# Antibody Fv design against a core-binding domain protein

The target was a core-binding (CB) domain-containing protein from an Actinomycetota bacterium, possibly a single domain of it.

Target sequence: MASDSSIEIFLSHLSVERGMSKNTLQSYRRDLHSFQEFLSLRNRSISSAETADVEAFISSLKDGELKPSSIARTVVAIRILHVK

Starting Fv (heavy chain H: and light chain L:, each numbered sequentially): VH: QVQLQQSGSEMARPGASVKLPCKASGDPGVRPRIHWVKQRHGHGPEWIGNIEMFDGDTNYAEKFKNKVTLTVDRSSRTVYMHLSRLTSEDSAVYYCTRVKGKRGLGYWGQGTSLTVSS VL: DILMTQTPLSLPVSLGDQASISCRSSQNLLDSNGNILLEWYLQRPGQSPKLLIYKASNRASGVPDRFSGSGSGTDFTLKISRVEAEDLGIYYCFQSLEYPRTFGGGTKLEIK

All structures and binding effects described here were predicted by computation, not measured.

## H:V30I and H:F54T

Predicted binding was reduced with H:V30I and H:F54T, and the starting design remained the baseline. H:Val30 in CDR-H1 had rested against target Phe57, Ser60 and Leu61, while H:Phe54 in CDR-H2 lay along target His33, Ser34 and Glu37. The variant could not be placed reliably. Isoleucine may have crowded the first site, or threonine may have been too small to cover the second.

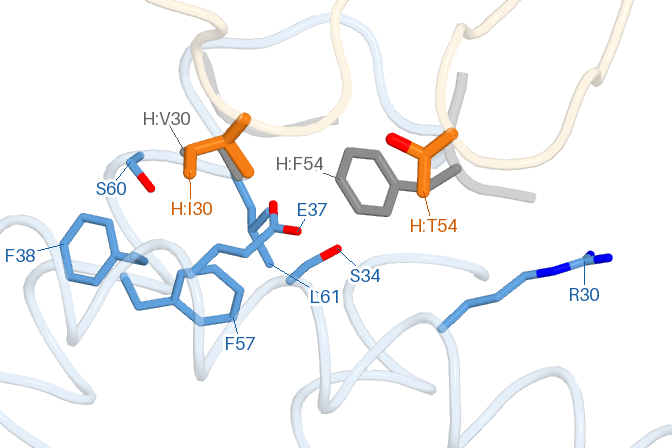
H:V30I and H:F54T near target Ser34, Glu37, Phe57 and Leu61, with old side chains gray, new ones orange and target residues blue. Dashes in these pictures mark polar contacts in a single prediction; a bond that most other predictions lack is treated as absent in the text.

## H:H35K and H:V99R

Pairing H:H35K with H:V99R reduced predicted binding, so both edits were dropped. H:His35 had hydrogen-bonded to target Glu65, and H:Val99 in CDR-H3 had touched the same residue. Positive charges might seem natural partners for a glutamate, but no dependable binding geometry emerged. Two long, charged side chains may have fitted poorly where compact ones had sat.

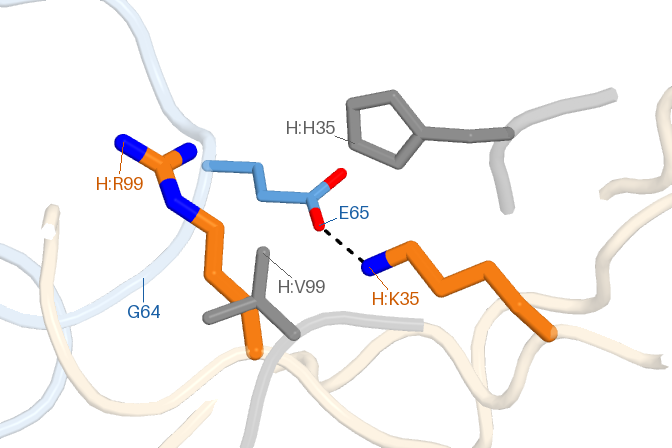
H:V99R and H:H35K beside target Gly64 and Glu65.

## H:V99I and H:G101R

H:V99I with H:G101R improved predicted binding and became the baseline. H:Ile99 kept the valine's contact with target Glu65. H:Gly101 had only grazed target Asp63, whereas H:Arg101 lay against it and formed a salt bridge. Neighboring H:Lys102 also gained a contact with target Lys62 and a backbone hydrogen bond with Asp63. A closer grip on this acidic loop plausibly helped, though neither edit was tested alone.

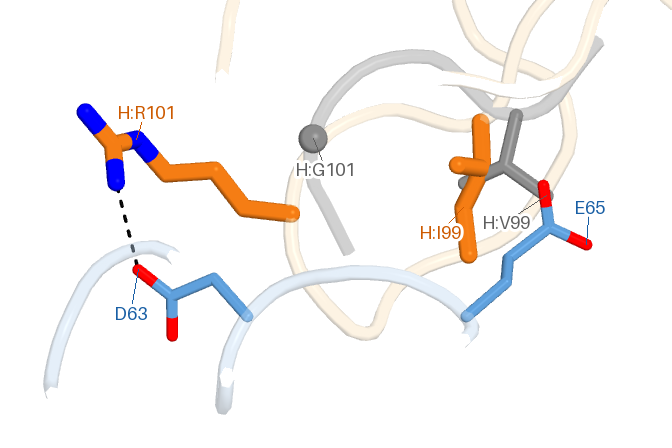
H:V99I and H:G101R with target Asp63 and Glu65.

## H:G29N and H:K102R

Predicted binding was greatly improved by H:G29N together with H:K102R, and this variant took over as the baseline. H:Gly29 had made no lasting contact, but H:Asn29 met target Ser60 and Leu61 and hydrogen-bonded to the backbone of Asp63. H:Arg102 exchanged the lysine's contacts at target Lys62 and Asp63 for a hydrogen bond to the Leu66 backbone.

The Fv also shifted. H:Val30 left target Phe57, Ser60 and Leu61 for Ser34 and Glu37, and H:Arg31 reached Leu61. The gain may have come from this new seating as much as from either side chain.

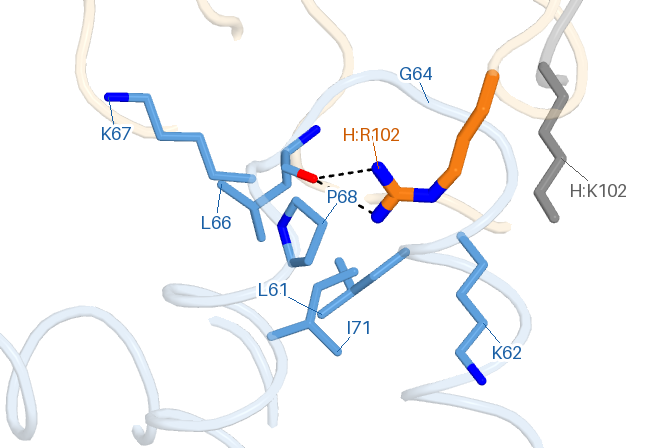
H:K102R near target Lys62, Gly64, Leu66 and Pro68.

## H:D55E and H:R102P

Combining H:D55E and H:R102P sharply reduced predicted binding, and the baseline stood. H:Asp55 had only brushed target Arg30, while H:Glu55 gained a hydrogen bond to target Ser70 and a salt bridge with Arg73. H:Pro102, however, lost the bond to the target Leu66 backbone and scarcely reached Asp63.

As the Fv moved, H:Arg33 bonded to the backbone of target Glu65 and L:Arg101 paired with its charge, but H:Asn29 lost its hold on Ser60, Leu61 and Asp63. The new salt bridges apparently could not offset those losses. Proline, which is rigid and lacks a backbone NH, may have suited this loop poorly.

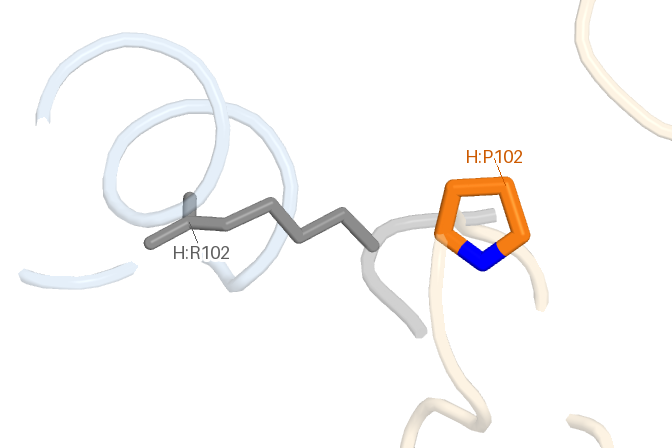
H:R102P, with the old binder laid onto the new pose and no target residue near enough to draw.

## H:P32A and H:R102W

H:P32A and H:R102W improved predicted binding, and both were carried forward into the baseline. H:Trp102 retained a hydrogen bond to the target Leu66 backbone, added a backbone-to-backbone bond with Gly64, and spread across Lys62, Glu65, Pro68 and Ile71. A broad indole ring seemed well matched to this partly nonpolar surface.

Neither H:Pro32 nor H:Ala32 touched the target consistently, yet CDR-H1 gained contacts. H:Pro28 met target Ser60, H:Asn29 bonded to the Ser60 backbone, and H:Arg31 reached Leu66. Removing the proline may have let the loop settle, so tryptophan could not be given sole credit.

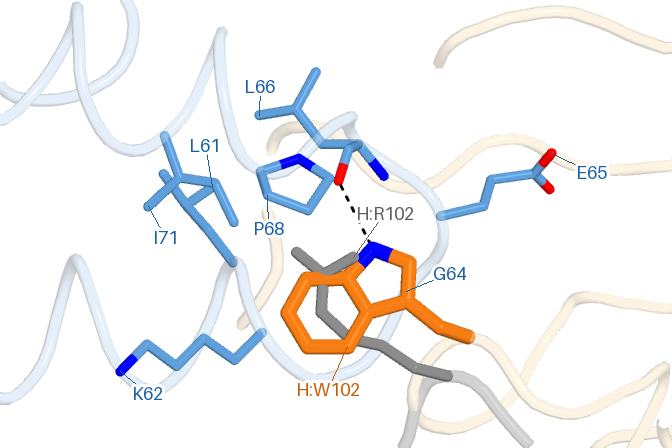
H:R102W among target Lys62, Gly64, Glu65, Leu66, Pro68 and Ile71.

## H:P28D and H:W102R

With H:P28D and H:W102R, predicted binding was reduced and the baseline was retained. H:Asp28 made only glancing contact with target Ser60, where the proline had rested. H:Arg102 hydrogen-bonded to the backbones of target Lys62 and Asp63 but gave up the tryptophan's reach over Gly64, Glu65, Leu66, Pro68 and Ile71. H:Asn29 also lost target Leu61 and its bond to Asp63, and H:Arg98 no longer nestled against Asp63. The pattern suggested that broad coverage mattered more here than another positive charge, although the aspartate may have shared the blame.

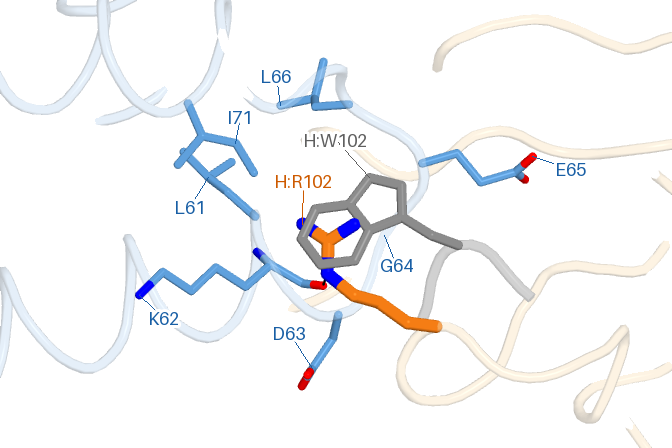
H:W102R with target Lys62, Asp63, Glu65, Leu66 and Ile71.

## H:N29R and H:Y107R

H:N29R plus H:Y107R reduced predicted binding by a wide margin and was set aside. H:Asn29 had bonded to the backbones of target Ser60 and Asp63, and H:Tyr107 had leaned on Asp63 and hydrogen-bonded to it. The variant's position on the target was uncertain. Arginine can donate hydrogen bonds too, but its length may have prevented the same close arrangement.

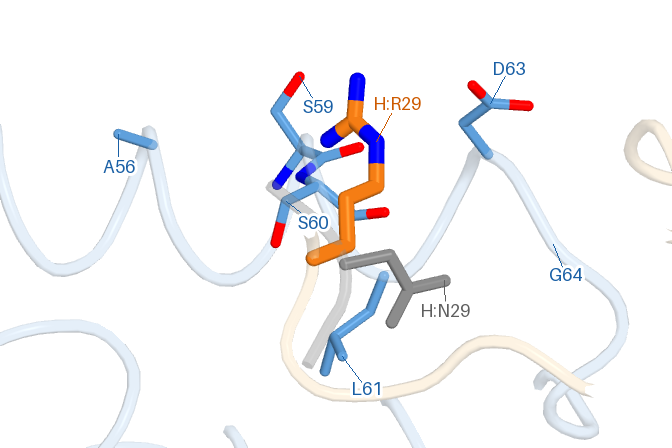
H:N29R near target Ser60, Leu61 and Asp63, with the variant laid onto the earlier design's pose.

## H:V30G and H:Y107F

A large reduction in predicted binding followed H:V30G and H:Y107F, and neither was kept. Glycine removed the side chain that had sat against target Ser34 and Phe38. Phenylalanine preserved the ring of H:Tyr107 but lacked its hydroxyl, the likely donor to target Asp63. Either loss could have mattered, and no trustworthy model of the complex was available to separate them.

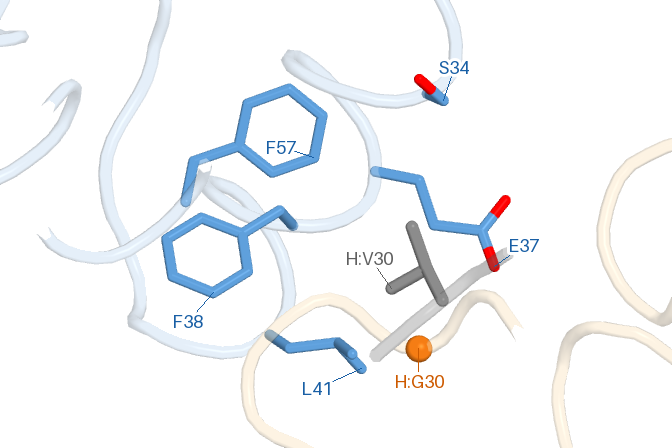
H:V30G near target Ser34, Glu37 and Phe38, with the variant overlaid on the earlier design's pose.

## H:H35M and H:D55N

The variant carrying H:H35M and H:D55N had much reduced predicted binding and was discarded. Its placement was unresolved. Methionine offered no good replacement for the hydrogen bond from H:His35 to target Glu65, while asparagine removed a negative charge at the fringe of target Arg30. Together with the earlier lysine variant, this hinted that histidine's shape and polarity both mattered, although each replacement came with a second edit.

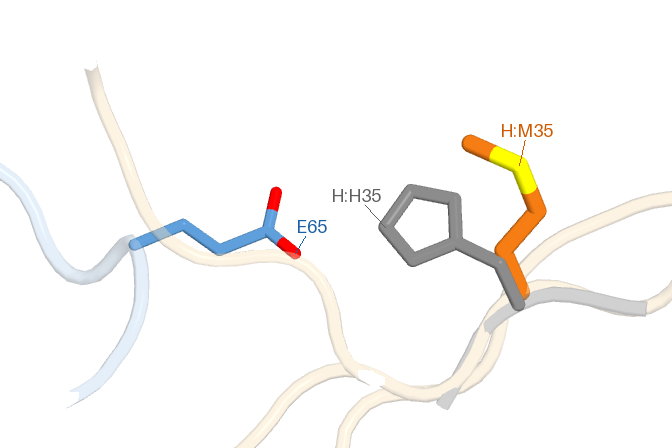
H:H35M beside target Glu65, with the variant superimposed on the earlier design's pose.

## H:N29A and H:R31K

Predicted binding was strongly reduced by H:N29A with H:R31K, leaving the baseline in place. Alanine lacked the amide with which H:Asn29 had engaged the target backbone. H:Arg31 had lain against target Arg30, Ser34, Leu61 and Leu66, despite sharing Arg30's charge. Lysine kept that charge but not the flat guanidinium group, so shape may have counted, though no reliable arrangement was found to confirm it.

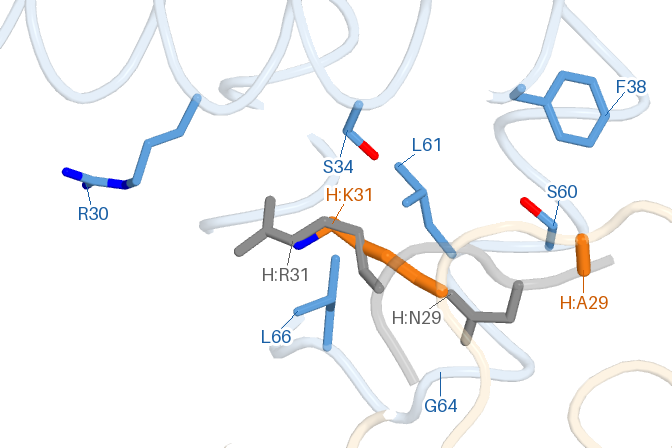
H:R31K and H:N29A near target Arg30, Ser34, Ser60, Leu61 and Leu66.

## H:P28A and H:F54L

H:P28A and H:F54L left predicted binding markedly reduced, and the pair was not adopted. H:Pro28 had touched target Ser60, and H:Phe54 had covered the helix face formed by target Arg30, His33, Ser34 and Glu37. The variant found no well-defined seat. Leucine's hydrophobicity may have been no substitute for a flat ring, and alanine may have loosened CDR-H1.

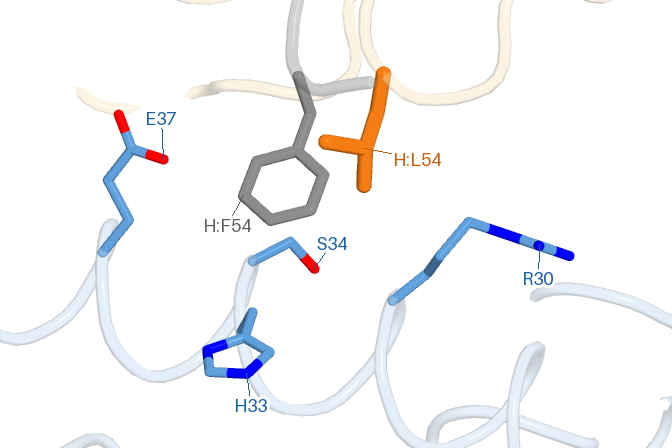
H:F54L beside target Arg30, His33, Ser34 and Glu37.

## H:R98N and H:Y107V

Introducing H:R98N and H:Y107V reduced predicted binding substantially, so the baseline held. Both original residues had gripped target Asp63: H:Arg98 through a salt bridge and a bond to its backbone, and H:Tyr107 through a hydrogen bond. Asparagine is shorter and neutral, and valine has no polar side-chain group. The complex could not be modelled with confidence, plausibly because Asp63 lost both partners at once.

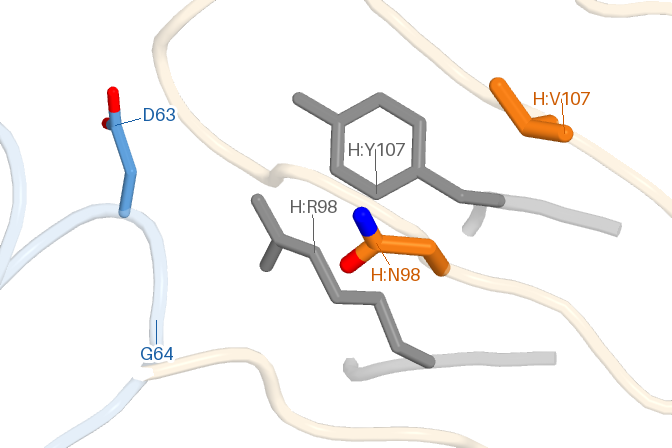
H:R98N and H:Y107V with target Asp63 and Gly64.

## H:R31Q and H:F54R

For H:R31Q with H:F54R, predicted binding was heavily reduced, and the edits went no further. Glutamine removed the like-charge pairing of H:Arg31 with target Arg30, but arginine in place of H:Phe54 put a new positive charge in the same area. It might have paired with target Glu37, yet no convincing binding mode appeared. Losing the original side chains' fit against the helix may have outweighed any electrostatic benefit.

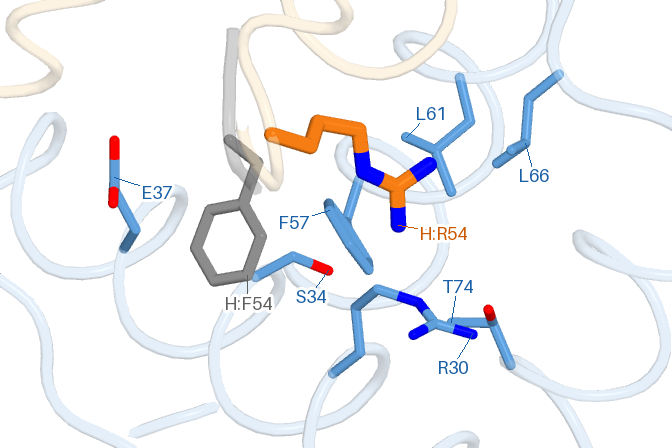
H:F54R near target Arg30, Ser34 and Glu37, with the variant placed on the earlier design's pose.

## H:F54V and H:I99L

H:F54V and H:I99L together brought a steep reduction in predicted binding and were not retained. H:Val54 kept none of the phenylalanine's steady contacts with the target helix. H:Leu99 still touched target Glu65 and added Asp63. The Fv shifted, gaining a backbone bond from H:Trp102 to target Asp63 and a salt bridge between L:Arg101 and Glu65. Meanwhile, H:Pro28 lost target Ser60, and H:Asn29 lost Leu61 and its bond to Ser60. Extra contact with the acidic loop apparently did not compensate for releasing the helices.

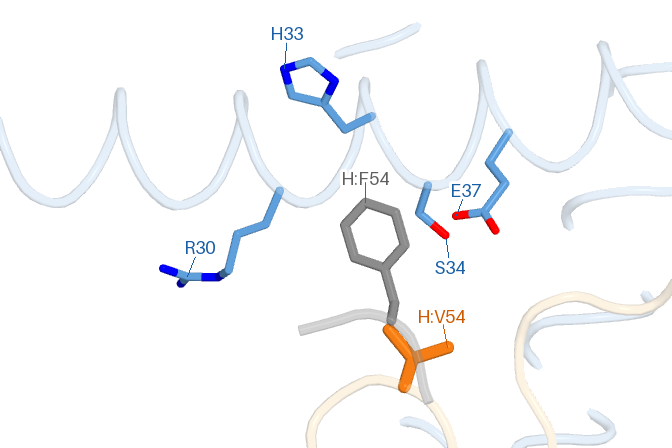
H:F54V with target Arg30, His33, Ser34 and Glu37.

## H:R31S and H:R33Y

Predicted binding was considerably reduced with H:R31S and H:R33Y, and the baseline stayed. Serine was probably too short to span target Arg30, Ser34, Leu61 and Leu66 as H:Arg31 had. Tyrosine replaced the flexible, positive H:Arg33, which had lain against target Glu65, with a stiff neutral ring. The variant's orientation remained uncertain, so the cost could not be assigned to either edit.

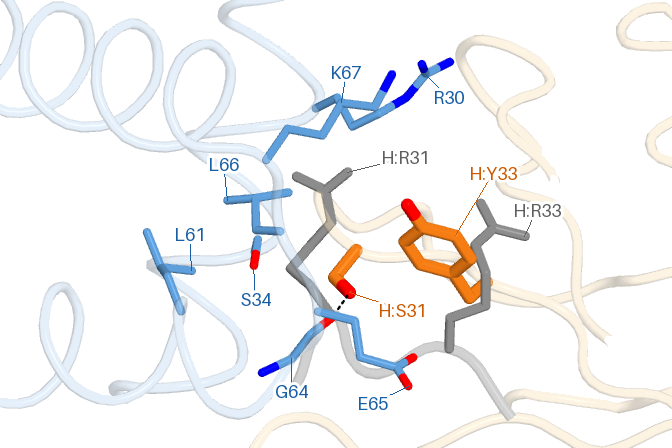
H:R31S and H:R33Y near target Arg30, Ser34, Glu65 and Leu66.

## The final design

The best design was the one reached with H:P32A and H:R102W. Relative to the start, it carried H:G29N, H:P32A, H:V99I, H:G101R and H:K102W. Its predicted binding was greatly improved, and its interface was modelled with confidence.

Final Fv: VH: QVQLQQSGSEMARPGASVKLPCKASGDPNVRARIHWVKQRHGHGPEWIGNIEMFDGDTNYAEKFKNKVTLTVDRSSRTVYMHLSRLTSEDSAVYYCTRIKRWRGLGYWGQGTSLTVSS VL: DILMTQTPLSLPVSLGDQASISCRSSQNLLDSNGNILLEWYLQRPGQSPKLLIYKASNRASGVPDRFSGSGSGTDFTLKISRVEAEDLGIYYCFQSLEYPRTFGGGTKLEIK

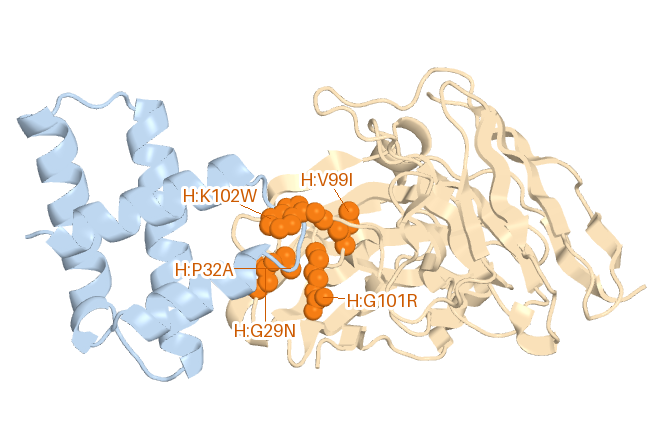
The whole final complex, with the target pale blue, the binder pale orange and side chains that differ from the start as orange spheres.

## What this target wants from a binder

The predictions favored a heavy chain that held the target's Asp63–Leu66 loop and the nearby helices together. Target Asp63 was surrounded by H:Arg98, H:Arg101 and H:Tyr107, which supplied positive charge and hydrogen bonds. Target Glu65 was met by a hydrogen bond from H:His35, with H:Arg33 and H:Ile99 alongside. A large aromatic, H:Trp102, bonded to the loop's backbone and extended to target Pro68 and Ile71.

On the helices, the favored arrangement had a short amide, H:Asn29, at the backbone of target Ser60 and adjoining Asp63, with H:Pro28 beside it. It placed compact, nonpolar H:Val30 at target Ser34 and Phe38, long H:Arg31 across Ser34 and Leu61, and aromatic H:Phe54 along Arg30 to Glu37. Framework H:Arg74 added a salt bridge to target Glu37.

The predictions argued against replacing H:Phe54 with nonaromatic residues, stripping hydrogen-bonding groups from H:Asn29, H:His35 or H:Tyr107, and adding charge at the expense of fit. New salt bridges did not rescue variants that lost the H:Asn29 contacts. Because every variant paired two edits, these preferences remained inferences about individual positions.